An antibody Fv against yeast Ego2

The binder covers a surface of the Saccharomyces cerevisiae protein Ego2 made of strands and their adjoining loops, where hydrophobic side chains mix with charged ones.

Target sequence: MEAEKQSDIKGTIAFDTHGNVIESTGVGSQRIEDIGDLSKVTLDAEGFAQVQGDSLLVHLYKRNDITLAVYTSAQ

Starting design: VH: QVQLQESGPGLVKPSETLSLTCTVSGFTVSSYDNHWVRQAPGKGLEWLGVISLHGDTYYNTPFTSRLTISVDTSKNQFSLKLSSVTAADTAVYYCARARLFYLDHWGQGTLVTVSS VL: EIVLTQSPDFQSVTPKEKVTITCRASQSALALLHWYQQKPDQSPKLLIKHINQLQSGIPSRFSGSGSGTDFTLTINSLEAEDAATYYCQQNLFYPLTFGQGTKLEIK

Predicted structure:
Amino acid sequence: MEAEKQSDIKGTIAFDTHGNVIESTGVGSQRIEDIGDLSKVTLDAEGFAQVQGDSLLVHLYKRNDITLAVYTSAQ
Amino acid sequence: QVQLQESGPGLVKPSETLSLTCTVSGFTVSSYDNHWVRQAPGKGLEWLGVISLHGDTYYNTPFTSRLTISVDTSKNQFSLKLSSVTAADTAVYYCARARLFYLDHWGQGTLVTVSS
Amino acid sequence: EIVLTQSPDFQSVTPKEKVTITCRASQSALALLHWYQQKPDQSPKLLIKHINQLQSGIPSRFSGSGSGTDFTLTINSLEAEDAATYYCQQNLFYPLTFGQGTKLEIK
């Protein structure tokens, strides 16, 4: 169920298949180094995945050979 | 400076083909996904389609048989052709660039009227 | 395809008041829900990307919130120049879809 009270998106990184940064926002701009590990994550058939970090949850979306990483609170 | 500018005839006769060109500057047309969106007078925004940075096209369902989007990298342009137009195709046509999954820059729009 | 339904269709508001516009998706748009502003006789302008990330140059009185299927655009202290039509837009699945728009007028 999607009963959430408020968005918790902290930042984003968009990168290509070579790891080049297309765009970053918020905390994503301080986490460019995550691309190496994020580019190795296995995505499902729809191009999605989640990666749990210490204090952040990262949602991955891939379309047209561009990956968007969306950083949210781990809570 | 990123700019997009639509050009083409402002008047098209019914049953003919509407043809528009978007000339871009400040970026290379083949480095982004490029979209066409239209807005009938007094109505909301309607997505028509996209040509991806890889040259793949995707069209909104009502337009799949009539719409062609193409790119000319040598002129830094992308184009729209909509065949068999009717008065329902009268609208302001916008080109727009997608930085990733959102349309970050839009052209000024051009009104195309379909009338005999 | 994901249908976006905005509420209200129209609102007449007094400067300095708080304005809330909602957008409901027929299925989850995840984080790929964005807001555009279109002033009279102008092209749309990106306000907010990814639910709550303000585009560069957009005043902080604009904010976004929501998740999944329910999203909100808030203008905390309305200015006269905010008179415009506002559209939500999803870019998770083709075809891309816009909400029907919410027109704000100054009273």

The strands contribute Ile22, Glu23, Thr25, Phe48, Tyr61, Arg63, Ile66, Leu68 and Val70, among others, and the loops include Glu4 to Ile9, Glu46, Asn64 and Asp65. Binder residues are marked heavy or light, and unmarked ones are the target's. Numbering is sequential along each chain, with no antibody scheme applied.

All structures and binding outcomes here are computational estimates, and none has been measured. Each mutant is built on the running best and compared with it. At the outset that is the starting design, which has no reliably predicted position on the target.

1. Heavy R99H with light L92Y changes both CDR3 loops, at residues whose contacts are unknown. The predicted affinity trails that of the running best. The mutant cannot be placed reliably either, so no contact explains the loss.

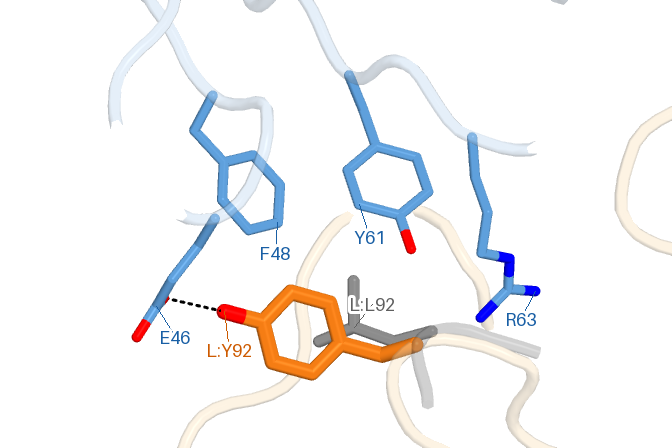
Light L92Y is shown near target Glu46, Phe48, Tyr61 and Arg63, with the old side chain gray, the new one orange and target residues blue. Each close-up shows one of several predicted models, with close polar atoms joined by dashes; the text follows the consensus of the predictions, so the two can differ.

2. Light N91E/Y94W puts an acid and a larger ring at CDR-L3 positions with no assigned partners. Placed in the running best, the pair probably shifts predicted binding unfavorably. The pose stays uncertain, and so does the cause.

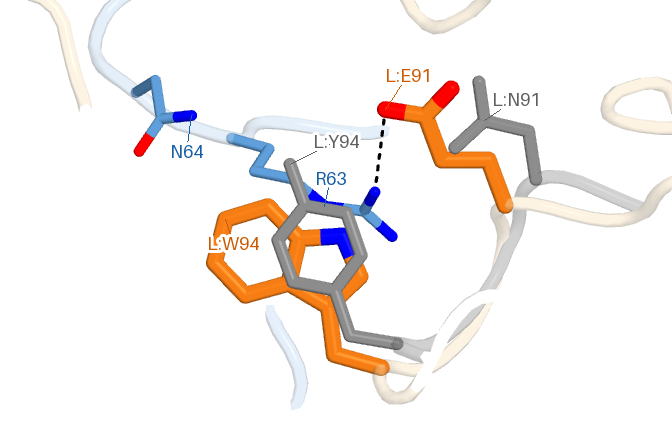
Light N91E/Y94W is shown with target Arg63 and Asn64.

3. Heavy L100M/F101D with light Q53W replaces two hydrophobic CDR-H3 residues and a CDR-L2 glutamine, none with known contacts. In the prediction, this mutant looks like a step backward. No dependable pose emerges, though trading an aromatic ring for a charge may be costly.

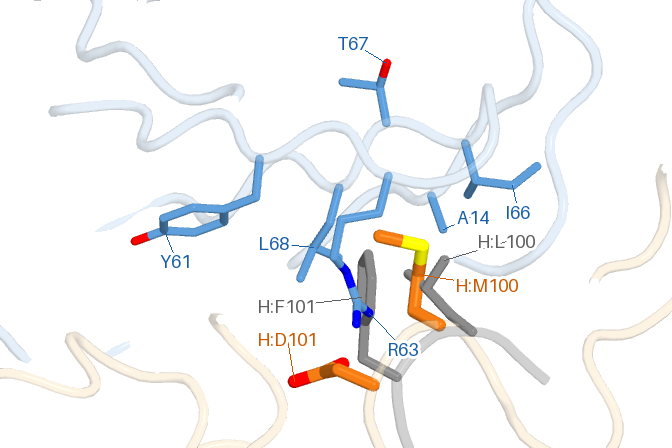
Heavy L100M/F101D is shown with target Ala14, Tyr61, Arg63, Ile66 and Leu68.

4. Heavy F101D with light L92E turns two hydrophobic residues of unknown role into acids. The computed call is that binding is down. Contacts remain unresolved. Both mutants carrying heavy Asp101 lose ground, which casts suspicion on it, but neither tests it alone.

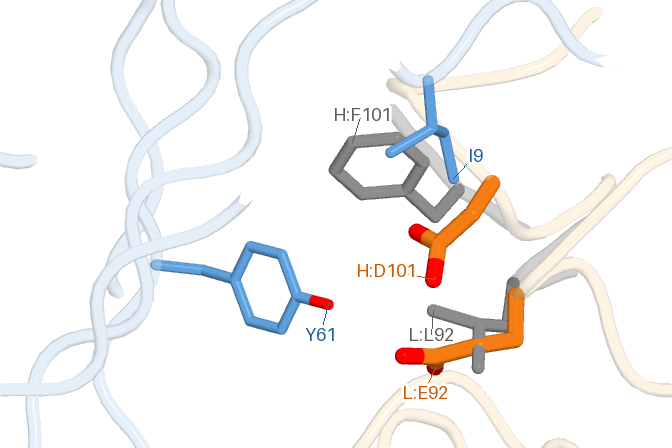
Heavy F101D and light L92E are shown with target Ile9 and Tyr61, the old binder laid onto the new pose.

5. Light H50D/N52M/Q53W rewrites three polar CDR-L2 residues whose partners are undefined. Afterward, the binder is expected to hold the target more loosely than the running best does. Without a trustworthy pose, the added charge and bulk cannot be judged separately.

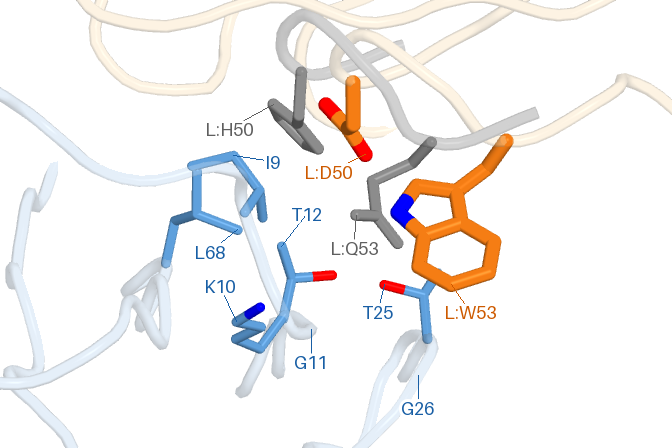
Light H50D/Q53W is shown with target Ile9, Thr12, Thr25 and Leu68.

6. Heavy R99W with light K49L/I51H removes two positive charges and an aliphatic side chain, all without established contacts. The modelled affinity falls short of the running best's. The lost charge might matter near the target's acids, but the pose is too uncertain to tell.

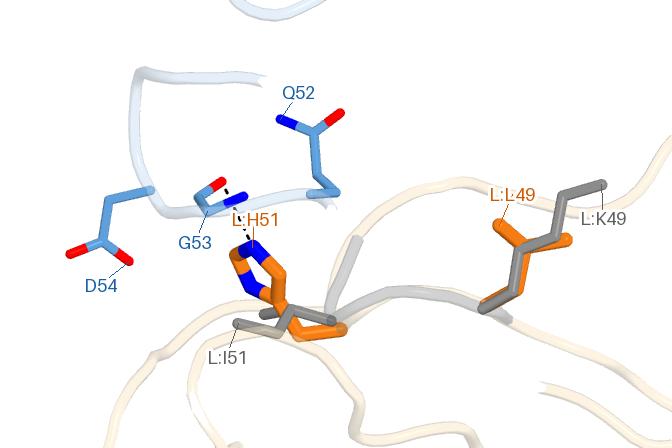
Light K49L/I51H is shown with target Gln52, Gly53 and Asp54, the old binder superimposed on the new pose.

7. Heavy L53N swaps a CDR-H2 leucine, its contacts unknown, for an amide of similar size. The mutation shifts predicted binding unfavorably. As a lone change, it suggests that this position prefers a hydrophobic side chain, although no reliable structure shows why.

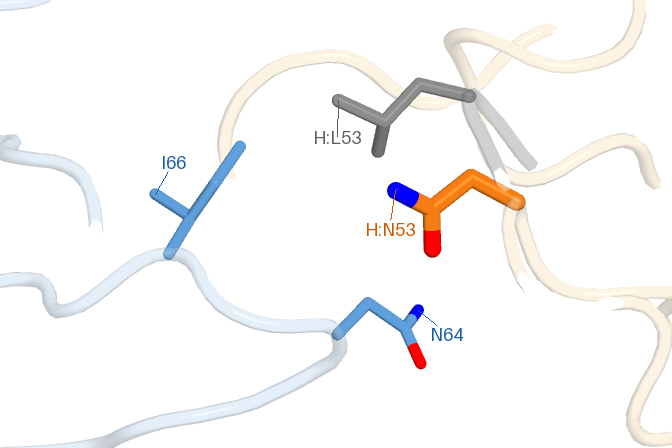
Heavy L53N is shown with target Asn64 and Ile66.

8. Light Q53E/N91D converts two amides with no assigned partners into their matching acids. As modelled, the mutant looks like a setback. Its placement is unresolved, but shape hardly changes, so the added negative charge is a plausible cause.

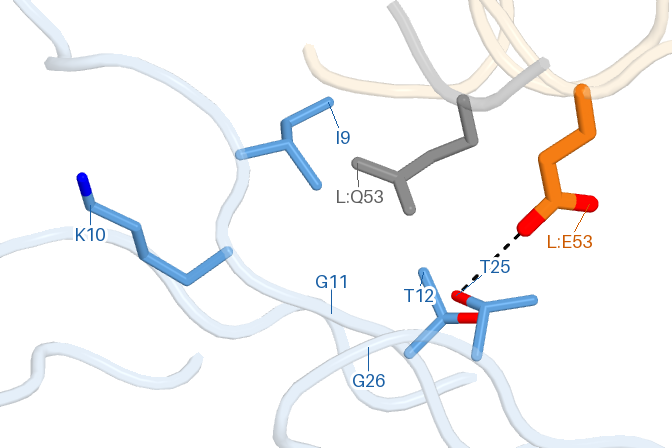
Light Q53E is shown with target Ile9, Lys10, Thr12 and Thr25.

9. Heavy L100K with light K49R adds a charge to CDR-H3 and exchanges one basic framework residue for another, both at sites of unknown contact. The call from the prediction is that binding is down. No settled pose accounts for it.

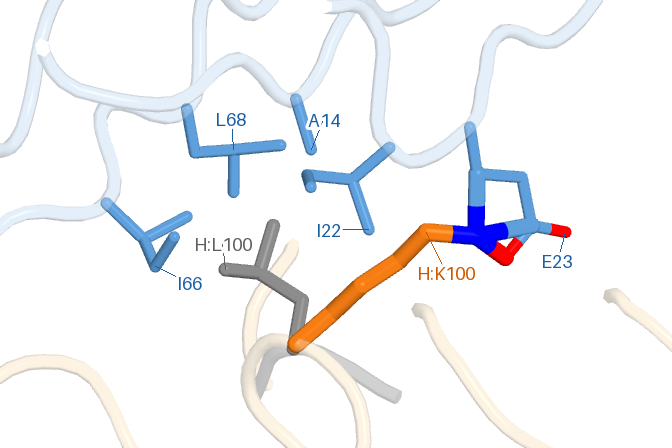
Heavy L100K is shown with target Ala14, Ile22, Glu23, Ile66 and Leu68.

10. Heavy D33R/F101Y reverses a CDR-H1 charge and adds a hydroxyl to a CDR-H3 ring, neither with defined partners. The binder is then predicted to grip more loosely than the running best. Charge reversal is the more drastic change, but the pose is undetermined and neither mutation is isolated.

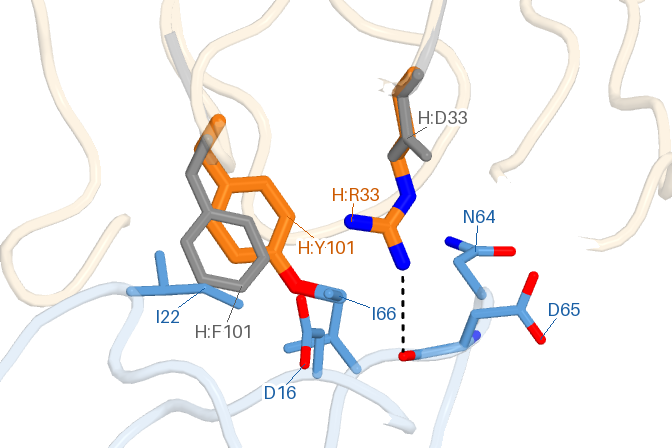
Heavy D33R/F101Y is shown with target Asp16, Ile22, Asn64, Asp65 and Ile66, the old binder laid onto the new pose.

11. Heavy R99L with light Q53I/N91D replaces three polar residues of uncertain role with two aliphatic ones and an acid. The computed affinity roughly equals the running best's. The binder still has no clear placement, and the effects may be small or may cancel. The starting design remains the running best.

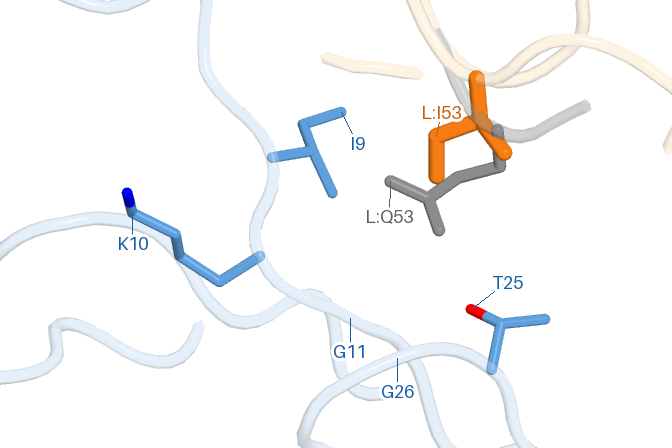
Light Q53I is shown with target Ile9, Lys10 and Thr25.

12. Light Y94R exchanges a CDR-L3 ring with unknown contacts for a flexible, charged side chain. In the running best, it moves predicted binding unfavorably. The pose is again unclear, so either the lost tyrosine or the new charge could be responsible.

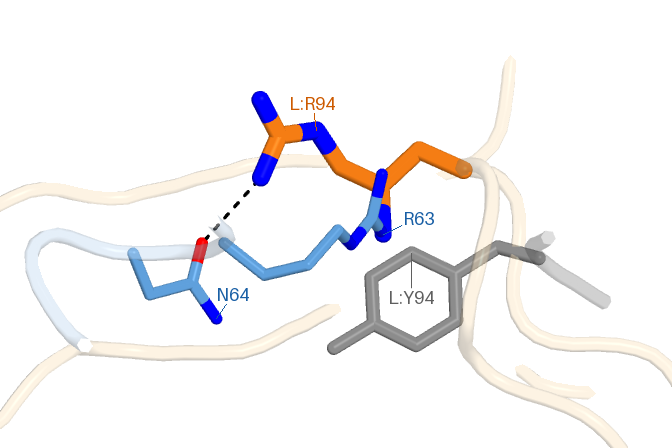
Light Y94R is shown with target Arg63 and Asn64.

13. Heavy L100A with light F93R shortens a CDR-H3 side chain and makes a CDR-L3 position basic, neither having known contacts. In the prediction, this mutant looks like a large improvement, and it becomes the running best. A confident pose appears, in which light Arg93 forms a salt bridge with Glu46 and heavy Ala100 just grazes Ala14, Ile22 and Ile66. The charge pair may anchor the binder, while alanine may fit where leucine, methionine and lysine are too large. Neither mutation can take sole credit.

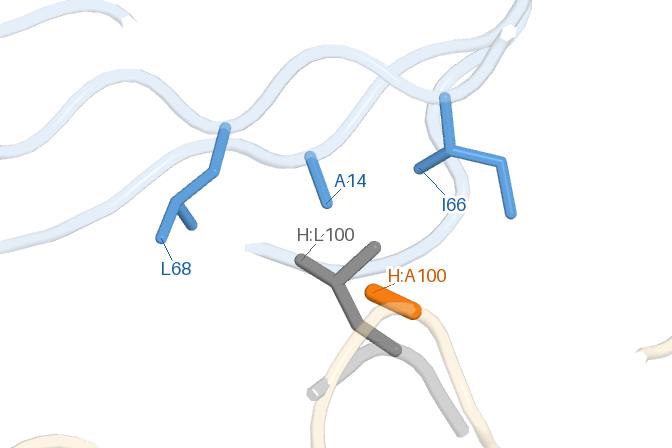
Heavy L100A is shown with target Ala14, Ile66 and Leu68.

14. Heavy S52T/A98E with light Q53I alters three loops. Heavy Ser52 only brushes Asn64, and heavy Ala98 has no steady partner. Light Gln53 lies against Ile9 and Thr25, hydrogen bonding to Thr25 and the Ile9 backbone. The computed call is that binding is up, and all three mutations carry forward. Heavy Thr52 rests against Asn64, heavy Glu98 forms a salt bridge with Arg63, and light Ile53 keeps the packing without the hydrogen bonds. Elsewhere, heavy Arg99 loses its salt bridge to Glu23 and light His50 leaves Thr12. The new charge pair and packing plausibly outweigh these losses, though their shares are unknown.

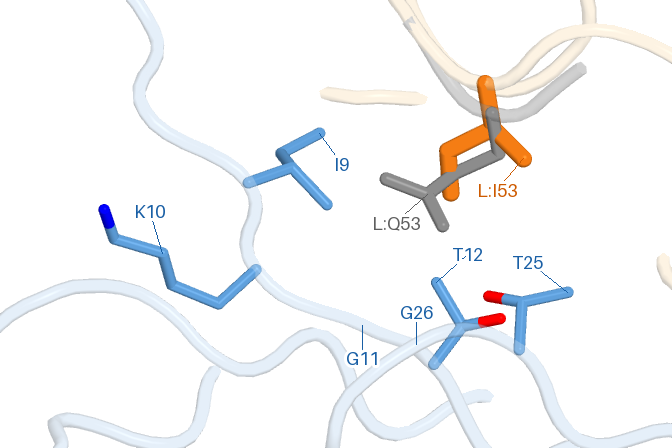
Light Q53I is shown with target Ile9, Thr12 and Thr25.

15. Heavy F101Y/Y102N changes neighboring rings. Heavy Phe101 sits against Tyr61, Arg63, Ile66 and Leu68, while heavy Tyr102 touches and hydrogen bonds to Glu23. The mutant is expected to hold on about as tightly as the running best, and is not kept. Heavy Tyr101 gives up Tyr61 but hydrogen bonds to the backbone of Arg63 and Ile66. Heavy Asn102 makes no lasting contact, and light Leu92 loses its hold on Tyr61. Meanwhile heavy Arg99 regains its Glu23 salt bridge, and both it and heavy Ala100 pack against that residue. Gains and losses appear to balance.

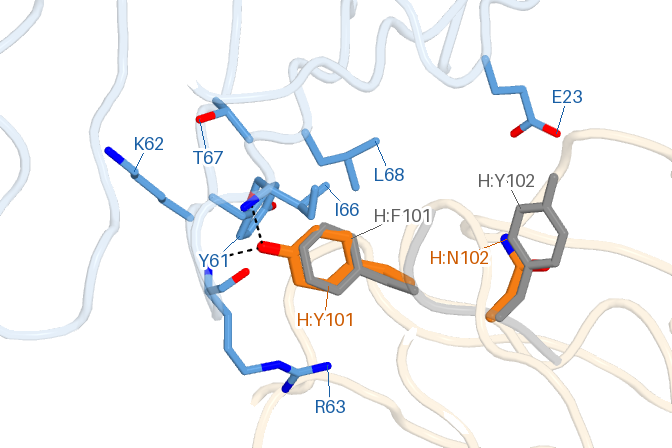
Heavy F101Y/Y102N is shown with target Glu23, Tyr61, Arg63, Ile66 and Leu68.

16. Light L30R replaces a CDR-L1 leucine that leans on Phe48. The predicted affinity exceeds that of the running best, so the mutation is kept. Light Arg30 reaches both Phe48 and Tyr61, probably because its long chain and flat, charged tip suit aromatic faces. Shifts elsewhere may contribute: heavy Leu53 meets Asn64, heavy Ala100 meets Glu23, and heavy Phe101 trades Ile66 for Lys62. Light Leu92 loses a backbone hydrogen bond with Tyr61.

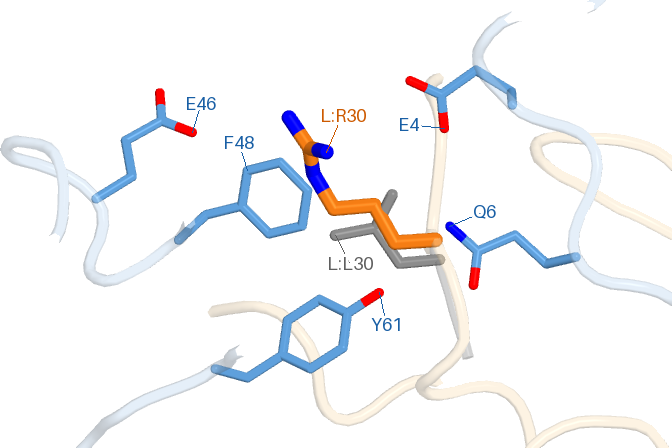
Light L30R is shown with target Glu46, Phe48 and Tyr61.

17. Light A31L/I53Y enlarges light Ala31, which touches Tyr61 and Val70, and light Ile53, which touches Ile9 and Thr25. The pair leaves predicted binding about where it was and is not carried forward. Light Leu31 packs against His59 and Val70 and makes a backbone hydrogen bond with Tyr61, while light Tyr53 retains only Thr25. Light Ser65 and light Gly66 gain hydrogen bonds to Gln6, and heavy Leu53 reaches Ile66, but light Ile51 leaves Ile9 and heavy Ala100 leaves Glu23. The extra bulk seems only to redistribute contacts.

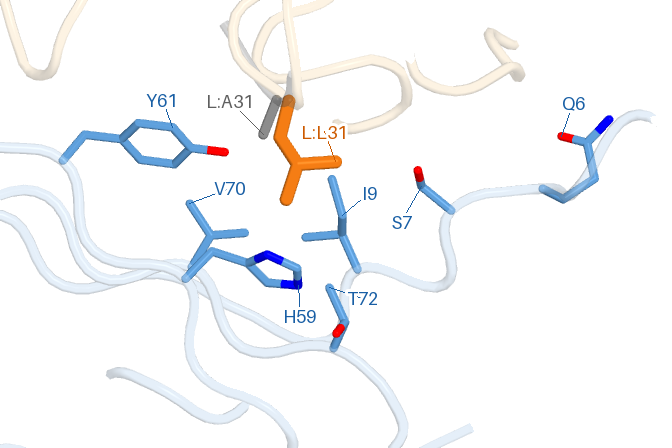
Light A31L is shown with target His59, Tyr61 and Val70.

18. Heavy F101I with light S28R/R30V changes CDR-H3 and CDR-L1. Heavy Phe101 contacts Tyr61, Lys62, Arg63 and Leu68, light Arg30 contacts Phe48 and Tyr61, and light Ser28 has no consistent partner. As modelled, the mutant looks like a large step backward, and the running best stands. Heavy Ile101 touches only Ile66. Light Arg28 meets Ala3 and Phe48 and forms a salt bridge with Glu46, while light Val30 touches Gln6, Phe48 and Tyr61. Despite a few gains elsewhere, heavy Thr52 and heavy Leu53 lose Asn64, and heavy Ala100 loses Glu23. Removing the ring may unseat the heavy chain, though losing light Arg30 could also contribute.

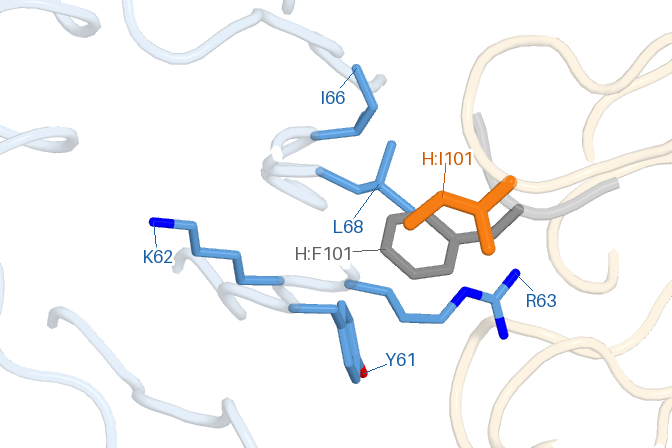
Heavy F101I is shown with target Tyr61, Lys62, Arg63, Ile66 and Leu68.

The best design overall is mutant 16, which carries heavy S52T/A98E/L100A and light L30R/Q53I/F93R. It has a confidently modelled interface and is predicted to bind far better than the start.

Final design: VH: QVQLQESGPGLVKPSETLSLTCTVSGFTVSSYDNHWVRQAPGKGLEWLGVITLHGDTYYNTPFTSRLTISVDTSKNQFSLKLSSVTAADTAVYYCARERAFYLDHWGQGTLVTVSS VL: EIVLTQSPDFQSVTPKEKVTITCRASQSARALLHWYQQKPDQSPKLLIKHINILQSGIPSRFSGSGSGTDFTLTINSLEAEDAATYYCQQNLRYPLTFGQGTKLEIK

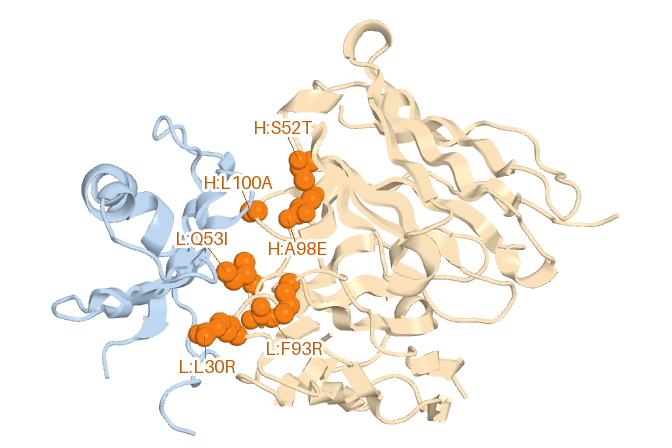
The whole final complex is shown with the target pale blue, the binder pale orange and the side chains that differ from the start as orange spheres.

The predictions favor a binder that covers the target from Tyr61 to Leu68 and pairs with nearby charges. At the center they favor an aromatic ring at heavy 101, with light Ala31, light Leu32 and light Leu92 around Tyr61. Arginine at light 30 spans Phe48 and Tyr61, and it is the only gain traced to a single mutation.

Around this core, the favored design sets an acid at heavy 98 against Arg63 and an arginine at light 93 against Glu46. In the final model, heavy Arg99 and light Lys49 both form salt bridges with Glu23, and heavy Tyr102 hydrogen bonds to it. Asn64 takes hydrogen bonds from heavy Asp33 and light Tyr94, and packing from heavy Thr52 and heavy Leu53. A small residue at heavy 100 and an isoleucine at light 53, against Ile9 and Thr25, both belong to favorable combinations.

The predictions argue directly against asparagine at heavy 53 and arginine at light 94. With less certainty, because the mutations come in groups, they disfavor removing the ring at heavy 101, long side chains at heavy 100, reversing the charge at heavy 33, and adding acids to CDR-L2 or CDR-L3. Enlarging light 31 and light 53 together brings no predicted benefit.